# Designing a minibinder against turtle CD94

The target is natural killer cells antigen CD94 from Cryptodira.

Target sequence: CPENWFPHGEKCYHFSTETRSWLESQKACCSSGSRLLLIENKEELVEQDFISPLAHSHWIGLSRDRTDKPWMWGNGTAFSTDHSLTGLQKGYMDGDCAFIIGGDLTSGPCNDAKRYICEQLVL

Starting binder: QLAFTPEELQAGRFFIRLARYVIRRLRDERAREKKRGEDGLTDEELREEIAHVRRNALRGFLRWLERHRAERAAAQ

Backbone model:
């Protein structure tokens, strides 16, 4: 993994030291050949158990186009109710971008500056 | 069971390594803010954030352990 990235399994993770809007966070991850954190399958559910508890107000790769649109991961996959993430399922929040706080998934205004988490496959 | 299995110990070591990484990132953030003269975390706020990381690492490990043991029991 690159310097200051955390290796786990086939991936490298980067916790930012700066804050950015959701869109600028996405661009920052892309510029380093990575993407905002995705949690979309059983393996990434395990990552939620490992990575998410350590996240404190960090943007991840989940957003919606508008309040009345489905939540979508950055790879185009729709948000699944099979996840143990309960924040978005149990309550409506303003804002169209998702972040992790205290290990829970919630949403906020996309223009808020927050820390963010990138992920990259190890080749 | 009074002892952890090797797999459970490996998970515990993983949470410790991850917590140390996140704490280092927070300390680097504070140092960079001081160098640039920017507003940011006070030393007390940094201490509080580090304490949160440590508690959440323990909570994350215990949550994983509970689920891991439950899954093994259901598989029998």
């Amino acid at each position: 993994c690159p310097e200051n990235w955390f290796p786990h399994g086939e991936k490298c993770y980067h916790f930012s030291t700066e804050t950015r809007s959701w869109l600028e966070s996405q661009k920052a991850c892309c510029s380093s050949g990575s993407r905002l954190l995705l949690i979309e399958n059983k393996e990434e559910l395990v990552e939620q158990d490992f990575i998410s508890p350590l996240a404190h107000s960090h943007w991840i790769g989940l957003s919606r186009d508008r309040t009345d649109k489905p939540w979508m991961w950055g790879n185009g996959t729709a948000f699944s109710t099979d996840h143990s993430l309960t924040g978005l399922q149990k309550g409506y929040m303003d804002g169209d971008c998702a972040f992790i706080i205290g290990g829970d998934l919630t949403s906020g205004p996309c223009n808020d500056a927050k820390r963010y988490i990138c992920e990259q496959l190890v080749l | 069971q009074l002892a952890f299995t090797p797999e459970e110990l490996q998970a515990g070591r993983f949470f410790i390594r991850l917590a140390r990484y996140v704490i280092r990132r927070l300390r680097d953030e504070r140092a960079r803010e001081k160098k640039r003269g920017e507003d940011g975390l006070t030393d007390e706020e940094l201490r509080e954030e580090i304490a949160h990381v440590r508690r959440n690492a323990l909570r994350g490990f215990l949550r994983w352990l509970e689920r891991h043991r439950a899954e093994r029991a259901a598989a029998q």

None of these binders has been made or assayed, so every structure and binding effect is a prediction.

## 1. Position 25

Leucine in place of the binder's Arg25 is predicted to diminish binding. In the template (the best design so far), this first-helix arginine hydrogen-bonds to the target's Phe15 backbone and rests against its Thr17. Leucine cannot supply that bond, and the variant has no reliable placement. The swap is dropped.

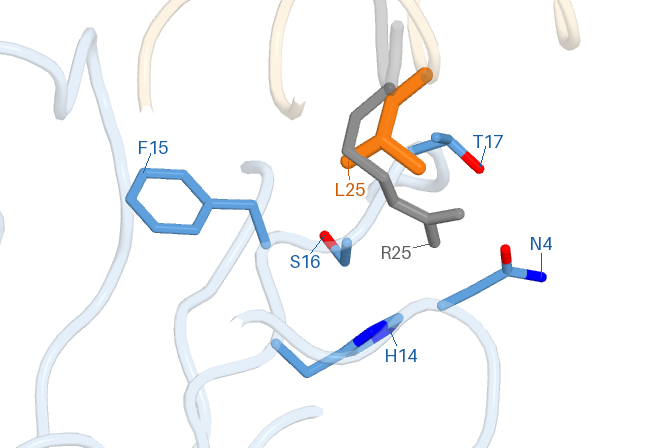
Leucine in place of Arg25 near target Phe15 and Thr17, with the old side chain gray, the new one orange and target residues blue. Only one of the repeated predictions is pictured each time, with dashes for its possible hydrogen bonds; the discussion ignores those that don't recur across predictions.

## 2. Position 21

With asparagine in place of the binder's Tyr21, the modelled interaction gets much weaker. The first-helix tyrosine lies against target Asn4, Trp5, Phe6 and Phe15, and hydrogen-bonds to the backbones of Asn4 and Phe15. Asparagine is polar but probably too short to do this work. Its binding pose is uncertain, and tyrosine stays.

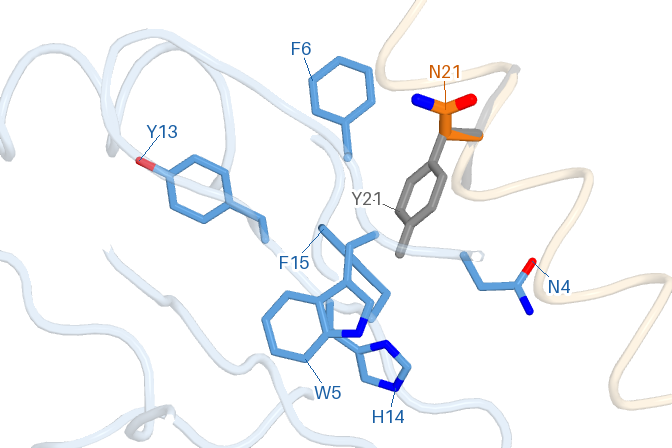
Asparagine in place of Tyr21, overlaid on the template's pose near target Asn4, Trp5, Phe6 and Phe15.

## 3. Position 21

Tryptophan in place of Tyr21 is expected to reduce affinity sharply. No dependable pose emerges, and the template stands. Tryptophan is bulkier and lacks the hydroxyl, which suggests that aromatic character alone is not enough here.

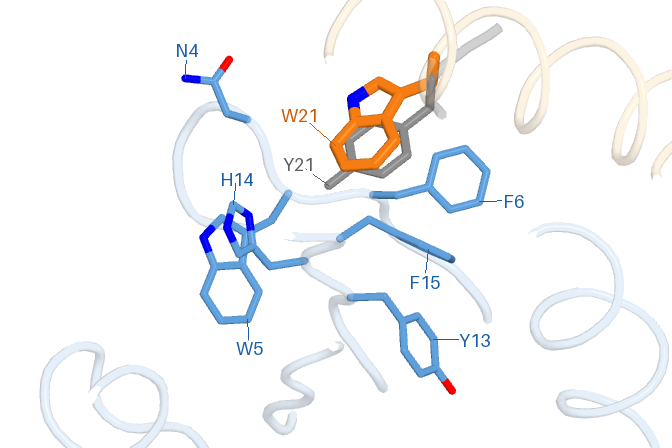
Tryptophan in place of Tyr21 beside target Asn4, Trp5, Phe6 and Phe15.

## 4. Position 63

Leucine in place of Arg63, on the binder's second helix, is predicted to be tolerated, leaving binding about unchanged. The arginine only grazes target Asp49 and leucine makes no lasting contact, so little seems to be at stake. The template keeps arginine.

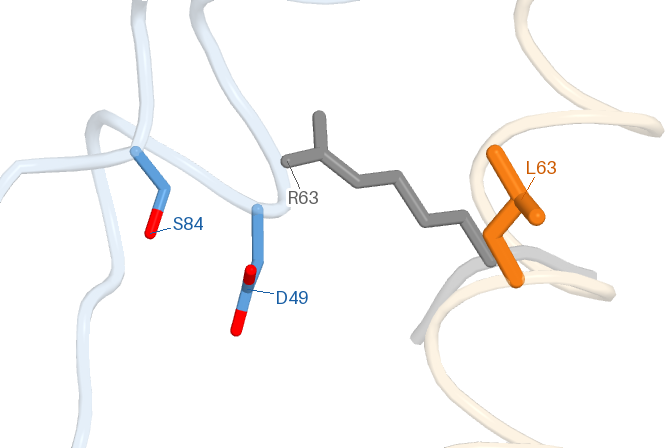
Leucine in place of Arg63 near target Asp49 and Ser84.

## 5. Position 33

Arginine in place of Glu33, on the binder's first helix, is predicted to boost binding and enters the template. Neither side chain steadily touches the target, but contacts shift elsewhere. The binder's Phe15 gains packing with target Pro53, its Leu18 with target Phe15, and its Arg25 gains a hydrogen bond to target His14.

Meanwhile, binder Glu29 loses its salt bridge to target Arg115, and binder Arg32 and Asn56 lose hydrogen bonds to target Thr17 and the Pro53 backbone, respectively. The charge reversal may act indirectly, though the contacts do not show how.

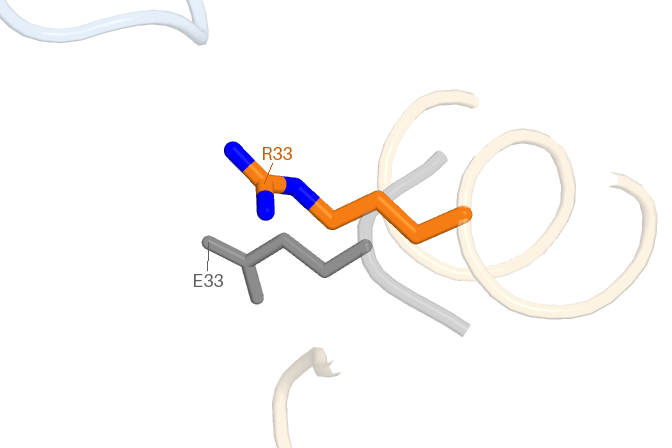
Arginine in place of Glu33, with no target residue close enough to draw.

## 6. Positions 17 and 56

A binder with isoleucine in place of Arg17 and histidine in place of Asn56 is predicted to bind far worse. Arg17, on the first helix, leans on target Phe6 and hydrogen-bonds to the Pro7 backbone, while Asn56, on the second, only brushes target Pro53 and Gly102. The variant's placement is unclear, and neither swap can be blamed individually. Both are discarded.

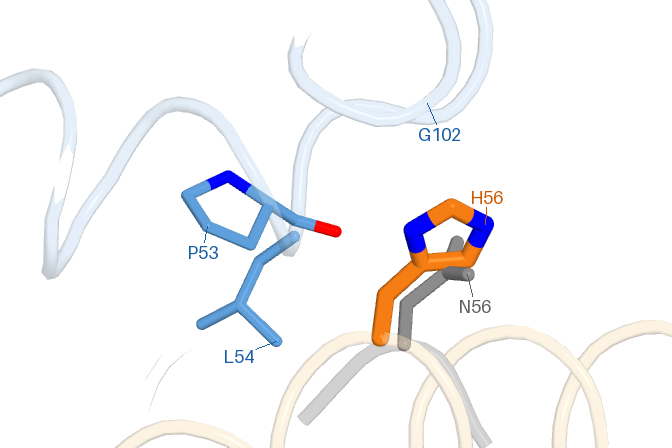
Histidine in place of Asn56 near target Pro53, Leu54 and Gly102.

## 7. Position 56

Isoleucine in place of Asn56, on its own, is predicted to be highly damaging. No convincing pose remains, a loss that asparagine's faint contacts do not explain. Isoleucine branches close to the backbone and may fit this spot awkwardly. The template is unchanged.

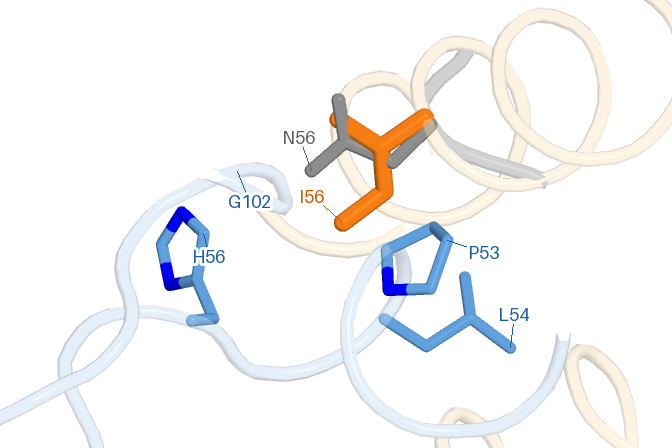
Isoleucine in place of Asn56 beside target Pro53, Leu54, His56 and Gly102.

## 8. Position 19

The modelled interaction gets weaker with serine in place of the binder's Ala19. Both residues just skim target Leu54, so the contacts offer no explanation. Serine is more polar and less favorable to helices, which could matter within the first helix. Alanine stays.

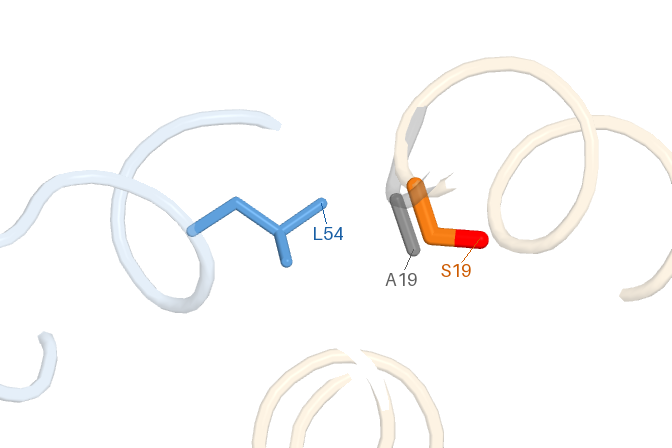
Serine in place of Ala19 near target Leu54.

## 9. Position 67

Asparagine in place of Arg67, on the binder's second helix, is expected to reduce affinity. Arginine forms a salt bridge with target Asp49, whereas the short, neutral asparagine holds no steady contact. Losing the charge pair is the likely cost, and the swap is set aside.

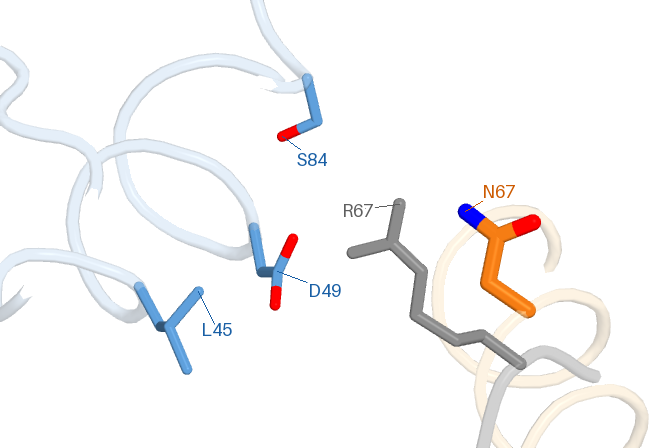
Asparagine in place of Arg67 near target Leu45, Asp49 and Ser84.

## 10. Position 21

Isoleucine in place of the binder's Tyr21 is predicted to diminish binding greatly, again without a trustworthy pose. Taken with asparagine and tryptophan, this suggests that the site needs tyrosine's combination of a flat ring and a well-placed hydroxyl. Tyrosine remains.

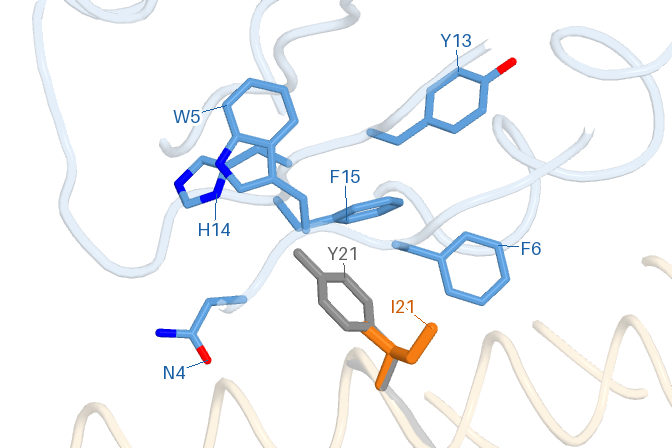
Isoleucine in place of Tyr21, overlaid on the template's pose near target Asn4, Trp5, Phe6 and Phe15.

## 11. Positions 1 and 14

Serine in place of Gln1 together with histidine in place of Phe14 is predicted to be advantageous, and both join the template. The binder's first residue has no stable target contact either way. On its first helix, histidine preserves phenylalanine's packing against target Phe6, His8 and Phe50, and adds hydrogen bonds to His8 and the Phe50 backbone. A ring that both packs and bonds plausibly helps, although neither swap is tried alone.

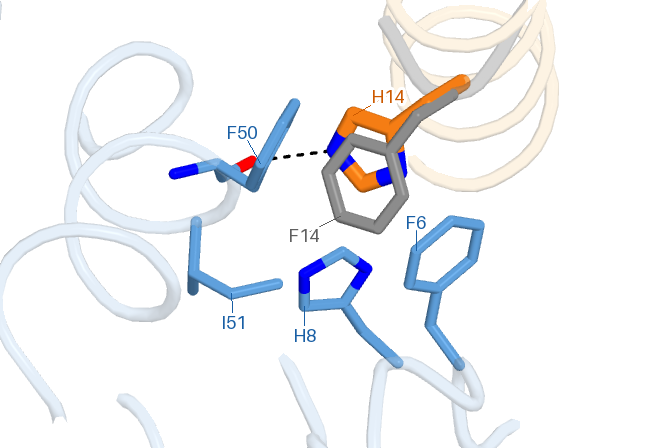
Histidine in place of Phe14 among target Phe6, His8, Phe50 and Ile51.

## 12. Position 18

With methionine in place of Leu18, the binder is predicted to bind much worse. This first-helix leucine nestles among target Phe6, Phe15, Ile51 and Leu54. Methionine is also hydrophobic, but its longer, flexible chain may fill the space poorly. Its pose cannot be pinned down, and leucine is retained.

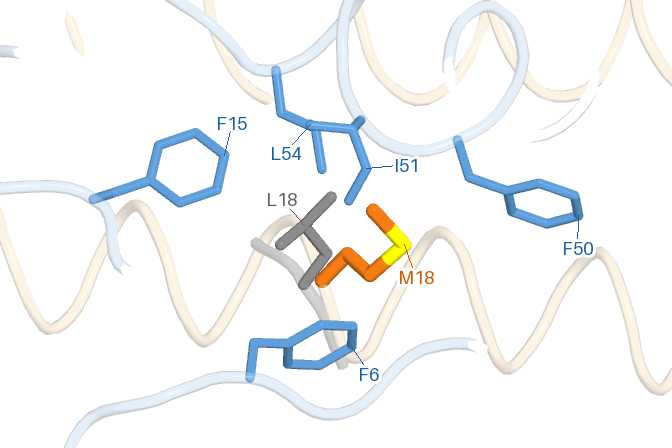
Methionine in place of Leu18 among target Phe6, Phe15, Phe50, Ile51 and Leu54.

## 13. Position 22

Isoleucine in place of the binder's Val22 is expected to enhance affinity and is carried forward. From the first helix, valine touches target Phe15, while isoleucine also reaches Leu54. The extra carbon probably covers more of this hydrophobic patch, outweighing a lost hydrogen bond between binder Glu29 and target Thr17.

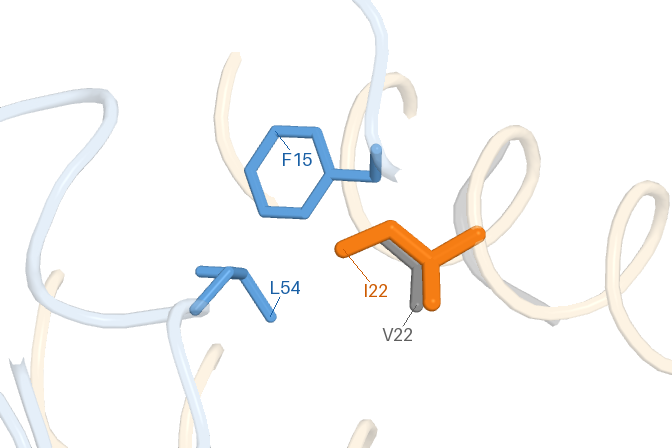
Isoleucine in place of Val22 beside target Phe15 and Leu54.

## 14. Position 24

Leucine in place of Arg24, on the binder's first helix, makes the modelled interaction far weaker. The arginine's hydrogen bond to target Asn4 disappears, leucine finds no lasting contact, and binder Arg25 stops resting on Asn4 too. This target loop seems to favor a long polar partner, and the template keeps it.

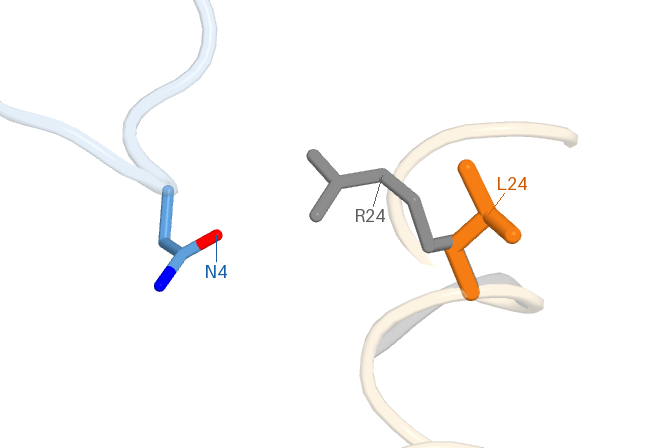
Leucine in place of Arg24 near target Asn4.

## 15. Position 18

Isoleucine in place of the binder's Leu18 is predicted to be severely damaging. It still touches target Phe6 and Leu54 but loses Phe15 and Ile51. The binder's His14 also gives up its packing on target Phe6 and its bond to the Phe50 backbone, and binder Ala57 leaves target Leu54. As with methionine, shape appears to matter beyond hydrophobicity. Leucine stays.

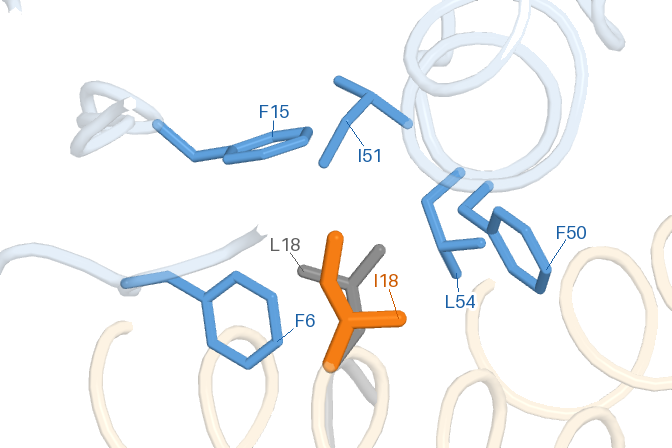
Isoleucine in place of Leu18 among target Phe6, Phe15, Phe50, Ile51 and Leu54.

## 16. Positions 52 and 56

Glutamine in place of His52 and leucine in place of Asn56, both on the binder's second helix, are together predicted to boost binding. Gln52 settles against target His56, which the histidine hardly reached. Leu56 keeps the contact that asparagine now has with target Leu54 and also meets target His56.

Leucine's shape may suit this spot better than isoleucine's or histidine's, but the templates and accompanying swaps differ, so neither change earns sole credit. Both are kept.

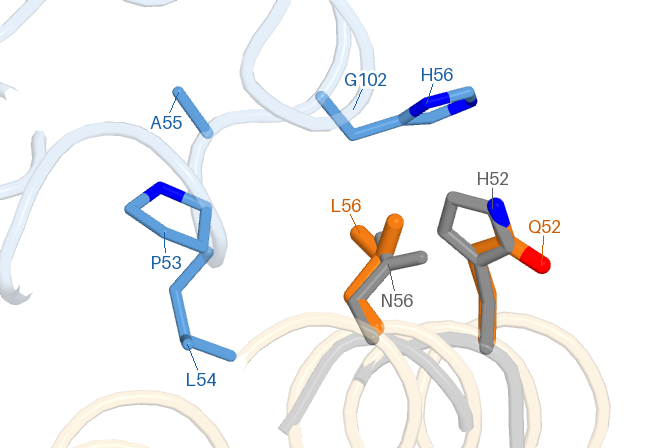
Glutamine in place of His52 and leucine in place of Asn56 near target Pro53, Leu54 and His56.

## The resulting design and what CD94 favors

The best design carries Ser1, His14, Ile22, Arg33, Gln52 and Leu56. It is predicted to bind far better than the starting binder, with a confidently modelled interface.

Final binder: SLAFTPEELQAGRHFIRLARYIIRRLRDERARRKKRGEDGLTDEELREEIAQVRRLALRGFLRWLERHRAERAAAQ

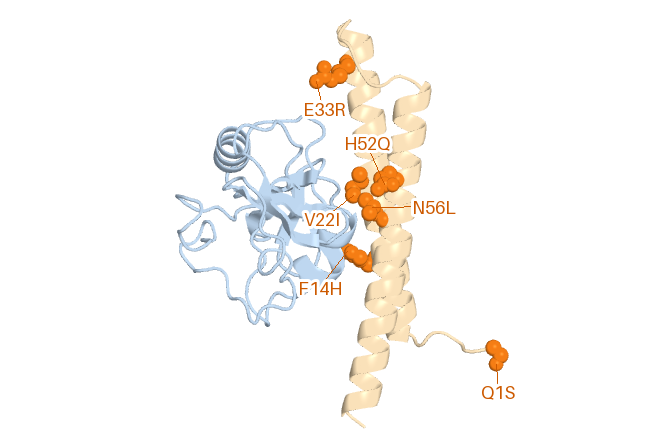
The whole final complex, with the target pale blue, the binder pale orange and side chains that differ from the start as orange spheres.

The predictions favor a closely fitted hydrophobic center over target Phe6, Phe15, Phe50, Ile51 and Leu54. On the binder, that means leucine at 18, tyrosine at 21 for packing and backbone hydrogen bonds, and isoleucine at 22. Binder Phe15 and Trp64 add aromatic packing on target Phe50, though neither is varied. Histidine at 14, glutamine at 52 and leucine at 56 extend the contacts, each supported only as part of a paired swap.

Around this center, the models favor binder arginines: at 24 and 25 for the target's Asn4 loop and Phe15 strand, at 67 for target Asp49, and at 33 for unclear reasons. In the final model, binder Glu49 also pairs with target Arg115, and binder Arg59 and Arg63 with target Asp104, although Arg63 appears dispensable in the starting design.

The predictions argue against reshaping binder Leu18 or Tyr21, even conservatively, against shorter neutral residues at 24, 25 and 67, and against serine at 19 or isoleucine at 56.